# Substitutions in a minibinder against a bacterial tRNA methyltransferase

Target, a putative tRNA (cytidine(34)-2'-O)-methyltransferase: MEVVLFEPEIPANAGNVARTCVATGSKLTLIEPLGFFLSNRMLKRSGLDYWDKLDYQTKPDLESYLTAQKRPVYFFSSKATKSYTEIPFSDDDIYVFGSETKGLPPYLFDNYSERFYTLFQKKAVRCLNLSNTVAIVLYESWKHRDFC

Starting binder, 79 residues: GNRDYYRELVRFLRRALRATSDRRRQRRLRALIREIRHILRHQPHVSNDEVFFMPLAVSGVLVGDPVLKQAFKDFLDAN

Folding the sequences together gives this model.
Amino acid sequence: MEVVLFEPEIPANAGNVARTCVATGSKLTLIEPLGFFLSNRMLKRSGLDYWDKLDYQTKPDLESYLTAQKRPVYFFSSKATKSYTEIPFSDDDIYVFGSETKGLPPYLFDNYSERFYTLFQKKAVRCLNLSNTVAIVLYESWKHRDFC
Amino acid sequence: GNRDYYRELVRFLRRALRATSDRRRQRRLRALIREIRHILRHQPHVSNDEVFFMPLAVSGVLVGDPVLKQAFKDFLDAN
Repeated sequence: MEVVLFEPEIPANAGNVARTCVATGSKLTLIEPLGFFLSNRMLKRSGLDYWDKLDYQTKPDLESYLTAQKRPVYFFSSKATKSYTEIPFSDDDIYVFGSETKGLPPYLFDNYSERFYTLFQKKAVRCLNLSNTVAIVLYESWKHRDFC
Repeated sequence: GNRDYYRELVRFLRRALRATSDRRRQRRLRALIREIRHILRHQPHVSNDEVFFMPLAVSGVLVGDPVLKQAFKDFLDAN
């Protein structure tokens, strides 16, 4: 599994996503610009054994990165009408999440709406936190492989 | 250990605070210094999670200033 964060803004969200990626054996890709930076030194200095296992990278451009991929790609947006539970989960999937304030570029929904999914919410005025959304998607995907 | 690292981090943040004229960055740096000092005053230990998340928060304050960003990377490498 791979998580792609598009222009992530909030350090605490990215840190919590990284923690979930380690726990699930997922790769993390951060699309620039970032509202923070993450370094291997921060990970090593923490002394937590599982941080050494984080597989992460930064890329300058979302479209260039995704067009180079031959794996299934799924996007998450409150604009989507399909539940994330309808995703045909596989172990090579790429899950793409937008920035906290701006979401994903509008052209992605216009061009690839069939690849867009959402987490349903009761009538609430606020979206779920990015890190909670990522955790829910990753654990649902991992469940489809019996947590192996 | 982790408390000494937090003491070094306060020293770095005070230097960064003196080096920037950006008022929003100054307010954010002061807030981080207060938070770290509060932790040092009220906790006998600094957790490994705190050692990870605090520098990440600092990076969020400094990322928009290339000079301070690089200075913080150098701090991380040295500590």

The target site comprised a largely hydrophobic loop from Leu34 to Ser39, a helical stretch bearing Arg41, Met42, Arg45 and Ser46, and nearby helical residues including Gly15, Asn16, Arg19 and Trp51. The binder met it mainly through helices 3 and 4, with both chain ends reaching the target's arginines. All structures and binding effects here came from computation rather than measurement. Each substitution was made in the best design so far.

## 1. Phe53→Ser

The sequence containing Phe53→Ser was predicted to bind more loosely than the starting design. On helix 3, the ring had rested against target Gly15 and Asn16, whereas serine found no lasting contact. The small polar side chain probably left that surface uncovered.

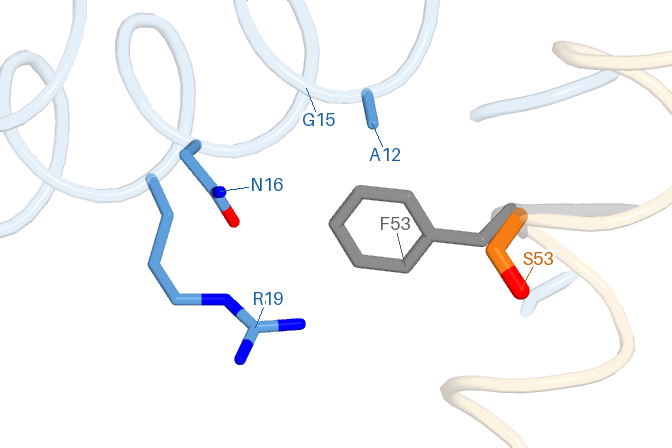
Phe53→Ser, with the old side chain gray, the new one orange, and target Ala12, Gly15, Asn16 and Arg19 blue. These views use one predicted model apiece and draw its polar contacts as dashes; the discussion ignores those that don't recur across predictions.

## 2. Ser59→Tyr

Introduced into the binder, Ser59→Tyr severely compromised the predicted affinity. Ser59, on helix 3, had sat against target Phe37 and hydrogen-bonded to its backbone. The variant could not be placed reliably, so its contacts were unknown, but such a close approach probably left no room for a ring.

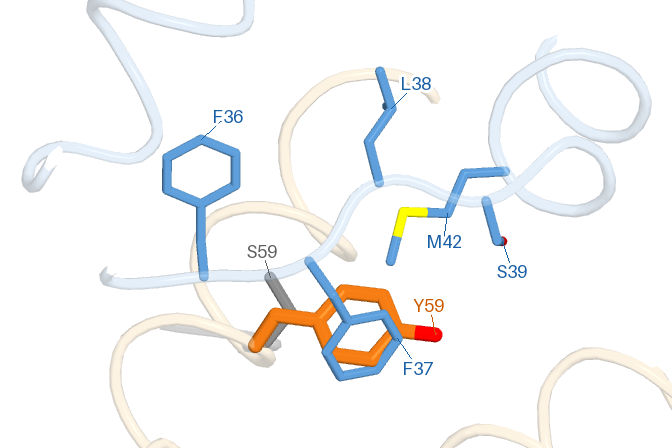
Ser59→Tyr, laid onto the earlier design's pose, with target Phe36, Phe37, Leu38, Ser39 and Met42.

## 3. Ala19→Arg

Computed binding after Ala19→Arg was about the same. Neither side chain made a persistent contact from this helix 1 position, so the added charge apparently lay too far from the target to matter. Alanine was kept.

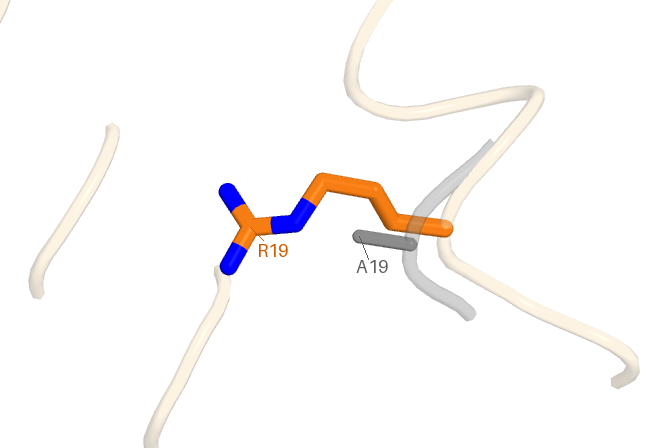
Ala19→Arg, with no target residue near enough to be drawn.

## 4. Asn48→Asp

Asn48→Asp was evaluated next, and the result was modelled as about as tight a binder as the best design so far. Aspartate still lay against target Ser46 and Leu48 from helix 3, but lacked the amide that had hydrogen-bonded to the Ser46 backbone. Binder Asn2 also lost its hydrogen bond to target Arg45. Either these bonds contributed little or a negative charge near an arginine-rich site offset their loss. Asparagine stayed.

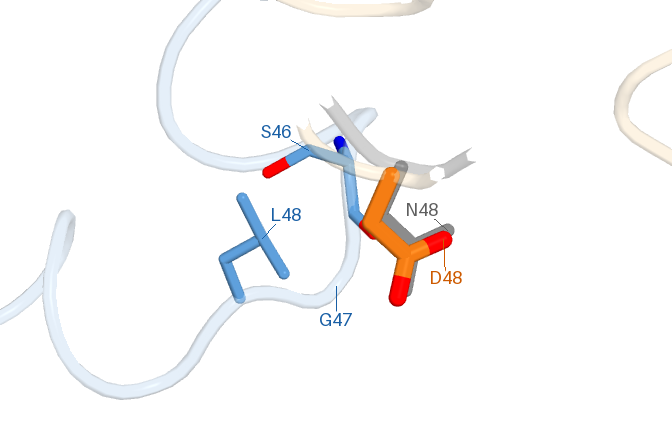
Asn48→Asp beside target Ser46, Gly47 and Leu48.

## 5. Tyr5→Arg

The sequence containing Tyr5→Arg was predicted to bind far more loosely. Tyr5, on helix 1, had leaned on target Arg45. Arginine hydrogen-bonded to that residue's backbone but brought two positive charges together, a likely source of repulsion. Binder Asn2 and Asn48 also lost their hydrogen bonds to the target, and binder Leu56 left target Leu38.

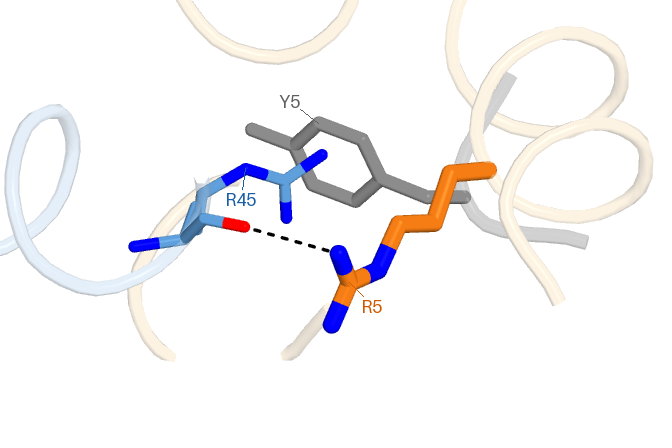
Tyr5→Arg beside target Arg45.

## 6. Phe72→Val

Phe72→Val gave a greatly reduced computed affinity. Phe72, on helix 4, had been one of several binder residues gathered around target Phe37. No dependable arrangement of the complex emerged with valine, which may have been too short to reach that ring or to support the neighbouring side chains.

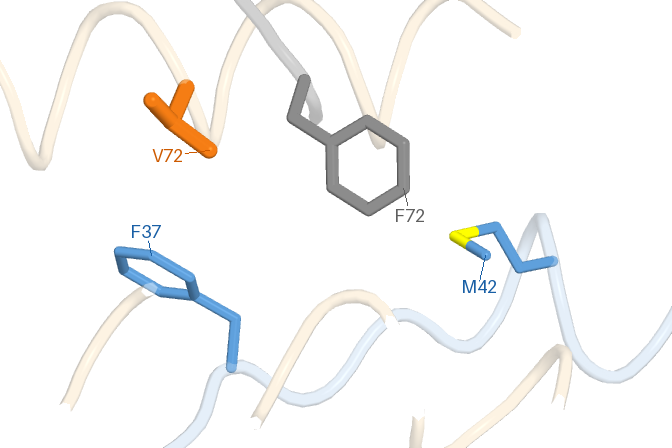
Phe72→Val with target Phe37 and Met42.

## 7. Asn79→Asp

Predicted binding after Asn79→Asp was stronger, and the substitution was carried forward. The backbone of this C-terminal residue had hydrogen-bonded to target Arg41 and Arg45, whereas aspartate only grazed them. Binder Val51 gained contact with target Ser46, and binder Asn2 lost its bond to target Arg45. These contacts did not explain the gain. Attraction between the added negative charge and the arginines, which needs no direct contact, was one possibility.

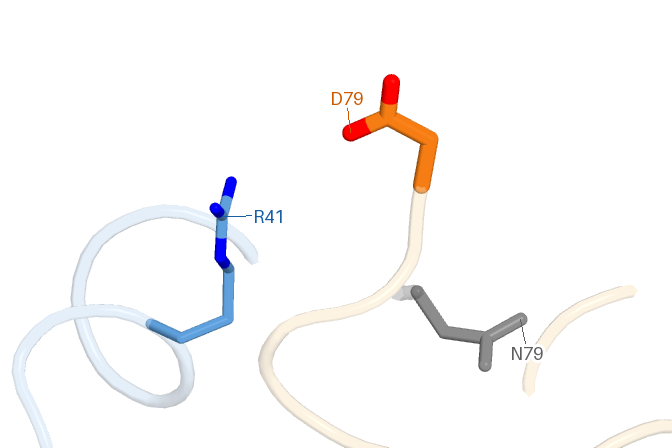
Asn79→Asp near target Arg41, with the old binder laid onto the new pose.

## 8. Lys69→Phe

Lys69→Phe produced a much looser modelled binder than the best design so far, which now carried Asp79. Both side chains touched target Phe37 from helix 4. With phenylalanine, however, binder Phe72 lost target Phe37, binder Val63 lost target Phe36, and contact with target Met42 passed from binder Pro55 to Leu56. The rigid ring seemed to displace neighbours that the flexible lysine had accommodated.

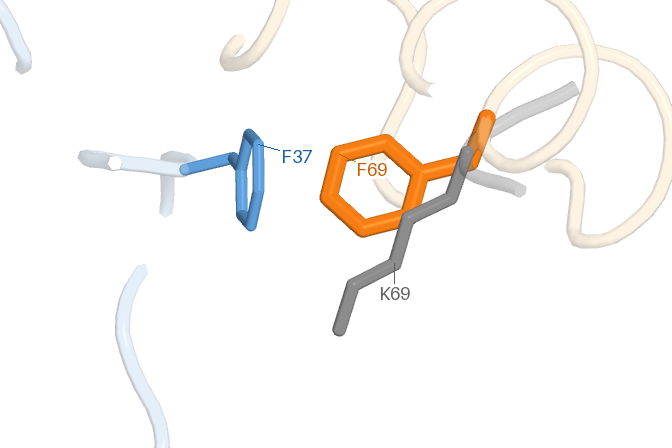
Lys69→Phe beside target Phe37.

## 9. Pro55→Met

The sequence containing Pro55→Met was predicted to bind more tightly, and Met55 was carried forward alongside Asp79. Proline had touched target Met42, while methionine reached both Met42 and Arg45. Binder Phe53 gained target Ala12, binder Leu56 gained target Met42, and binder Asn2 recovered its hydrogen bond, although binder Val51 and Phe52 gave up some contacts. The longer side chain probably filled the interface better. Replacing proline, which lacks a backbone amide hydrogen, may also have steadied helix 3.

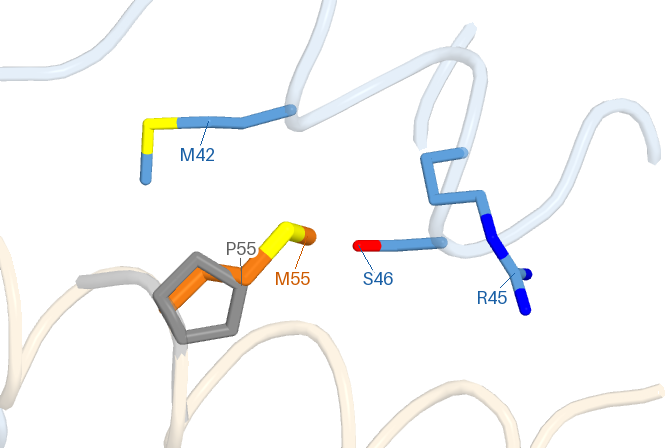
Pro55→Met with target Met42, Arg45 and Ser46.

## 10. Asn48→Glu

Introduced into this binder, Asn48→Glu lowered the expected affinity. Glutamate contacted target Ser46 and Leu48 without the backbone hydrogen bond, and binder Asp49 switched its own hydrogen bond from target Trp51 to Tyr50. Aspartate at position 48 had been tolerated in the starting design, so glutamate's extra length and the shift of its neighbour seemed likelier causes than charge alone.

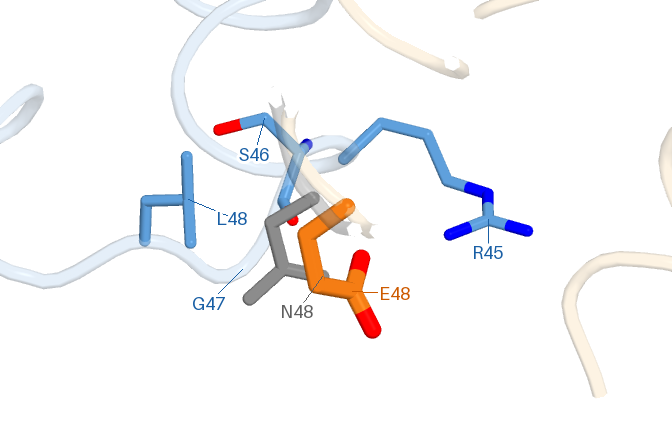
Asn48→Glu with target Arg45, Ser46, Gly47 and Leu48.

## 11. Ser59→Trp

Computed binding after Ser59→Trp was far weaker. Serine had bonded to the backbone of target Phe37, but the tryptophan variant's placement was too uncertain to assign contacts. As with tyrosine, a bulky aromatic group probably could not fit between helix 3 and the target loop.

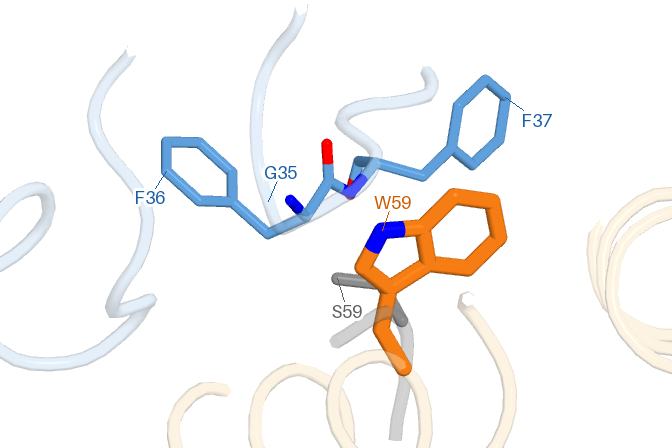
Ser59→Trp with target Gly35, Phe36 and Phe37.

## 12. Leu76→Trp

With Leu76→Trp, the resulting binder was predicted to be looser than the best design so far. Leu76, on helix 4, had contacted target Met42 and made a backbone hydrogen bond to target Arg41. Tryptophan spread over target Arg41, Met42 and Arg45 but lost that bond, while binder Met55 and Leu56 came away from Arg45 and Met42, respectively. The large ring appeared to gain surface at its neighbours' expense.

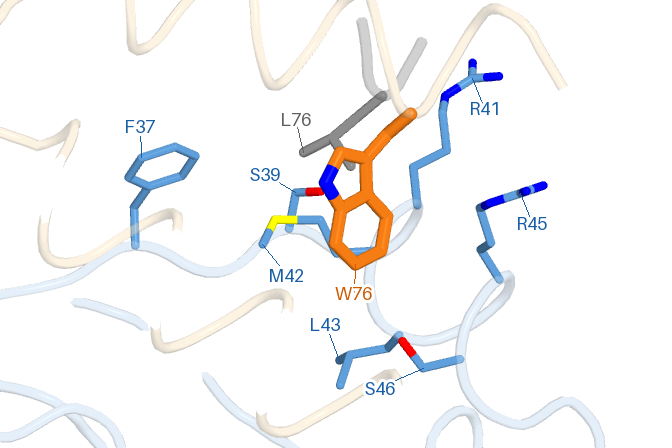
Leu76→Trp with target Phe37, Ser39, Arg41, Met42, Leu43, Arg45 and Ser46.

## 13. Val63→Ile

The sequence containing Val63→Ile was computed to bind much more loosely. From helix 3, valine had covered target Gly35, Phe36 and Phe37. Isoleucine traded Phe37 for target Leu34, and binder Asn2 lost its hydrogen bond, although binder Asn48 and Met55 gained contacts. An extra methylene may have nudged the helix along the loop, but the contacts did not account for so large a loss.

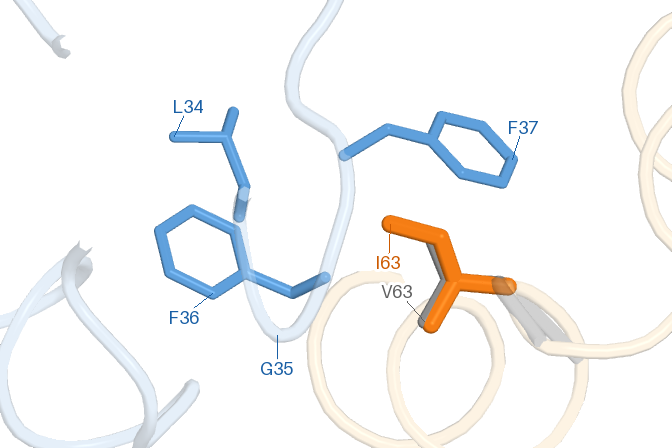
Val63→Ile with target Leu34, Gly35, Phe36 and Phe37.

## 14. Phe53→Met

Phe53→Met gave a diminished predicted affinity. By now the ring lay against target Ala12, Gly15, Asn16 and Trp51. Methionine kept the first two and reached target Arg19, but lost Asn16 and Trp51. Taken with the serine result, this suggested that the patch suited a broad, flat ring, and that hydrophobicity alone was not enough.

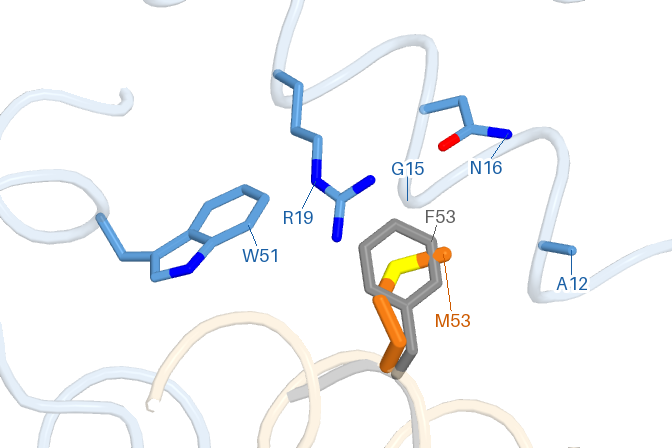
Phe53→Met with target Ala12, Gly15, Asn16, Arg19 and Trp51.

## 15. Phe52→Val

Modelled binding after Phe52→Val was weaker. Phe52, on helix 3, had nestled among target Leu38, Leu43, Ser46 and Trp51, and valine retained only Trp51. Binder Phe53 and Leu56 picked up contacts, but binder Asn2 and Met55 both lost target Arg45. Valine probably left this mostly hydrophobic pocket underfilled.

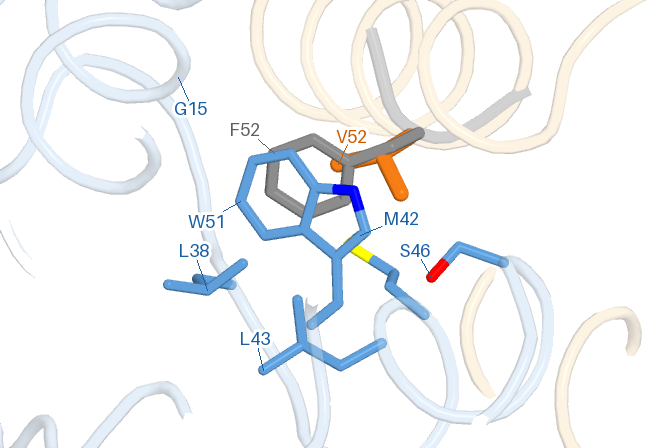
Phe52→Val with target Gly15, Leu38, Met42, Leu43, Ser46 and Trp51.

## 16. Phe52→Lys

Phe52→Lys yielded a far looser predicted binder than the best design so far. Lysine touched target Trp51 and hydrogen-bonded to the backbone of target Leu43, but did not reproduce the ring's packing against the leucines. That bond probably could not repay the cost of burying a charge, which would explain a larger penalty than valine's.

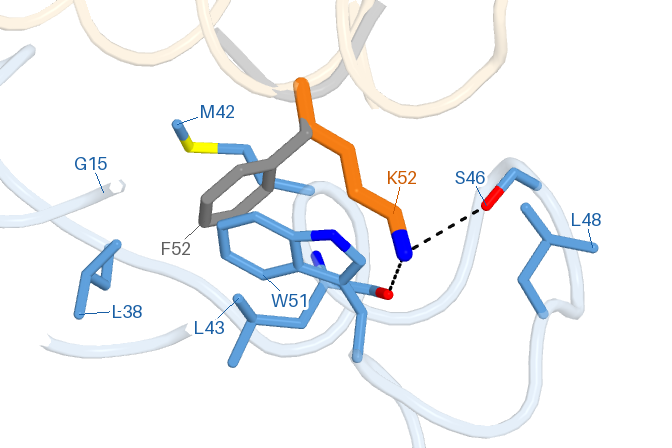
Phe52→Lys with target Gly15, Leu38, Met42, Leu43, Ser46, Leu48 and Trp51.

## 17. Leu76→Asp

The sequence containing Leu76→Asp was expected to bind far more loosely. Aspartate kept the backbone hydrogen bond to target Arg41 and lay against that residue, but formed no salt bridge and lost target Met42. Binder Asp49 also lost its bond to target Trp51. Together with the tryptophan result, this pointed to a need for a medium-sized hydrophobic side chain, despite the arginine close by.

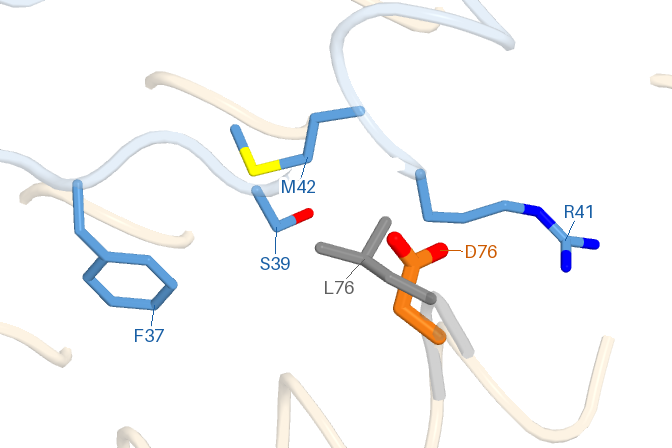
Leu76→Asp with target Phe37, Ser39, Arg41 and Met42.

## The best design and what the target favors

The best design overall carried Asn79→Asp and Pro55→Met, and was predicted to bind far more tightly than the starting binder. Its interface was modelled with confidence and included a salt bridge from binder Asp77 to target Arg41.

Final sequence: GNRDYYRELVRFLRRALRATSDRRRQRRLRALIREIRHILRHQPHVSNDEVFFMMLAVSGVLVGDPVLKQAFKDFLDAD

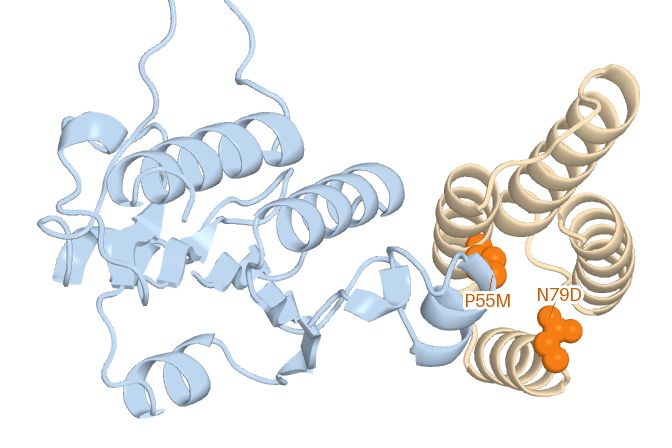
The whole final complex, with the target pale blue, the binder pale orange, and the substituted Met55 and Asp79 side chains as orange spheres.

On binder helix 3, the predictions favored phenylalanine at 52 for the pocket formed by target Leu38, Leu43 and Trp51, and another at 53 to cover target Gly15 and Asn16. Methionine was preferred to proline at 55, where it spanned target Met42 and Arg45. Against the target loop, the compact binder residues Ser59 and Val63 fared best. On helix 4, the predictions favored Phe72 and a flexible Lys69 around target Phe37, and Leu76 against target Met42. Near the target's arginines, they favored keeping binder Tyr5 and ending the chain with an acidic residue.

The changes to avoid, by the same predictions, were added bulk at binder positions 59, 63, 69 and 76, loss of the rings at 52, 53 and 72, and glutamate at 48. Charge depended on its location: it was favored as aspartate at the C-terminus and tolerated away from the interface, but strongly disfavored in the hydrophobic contacts at 52 and 76, or as a positive side chain at 5, beside target Arg45.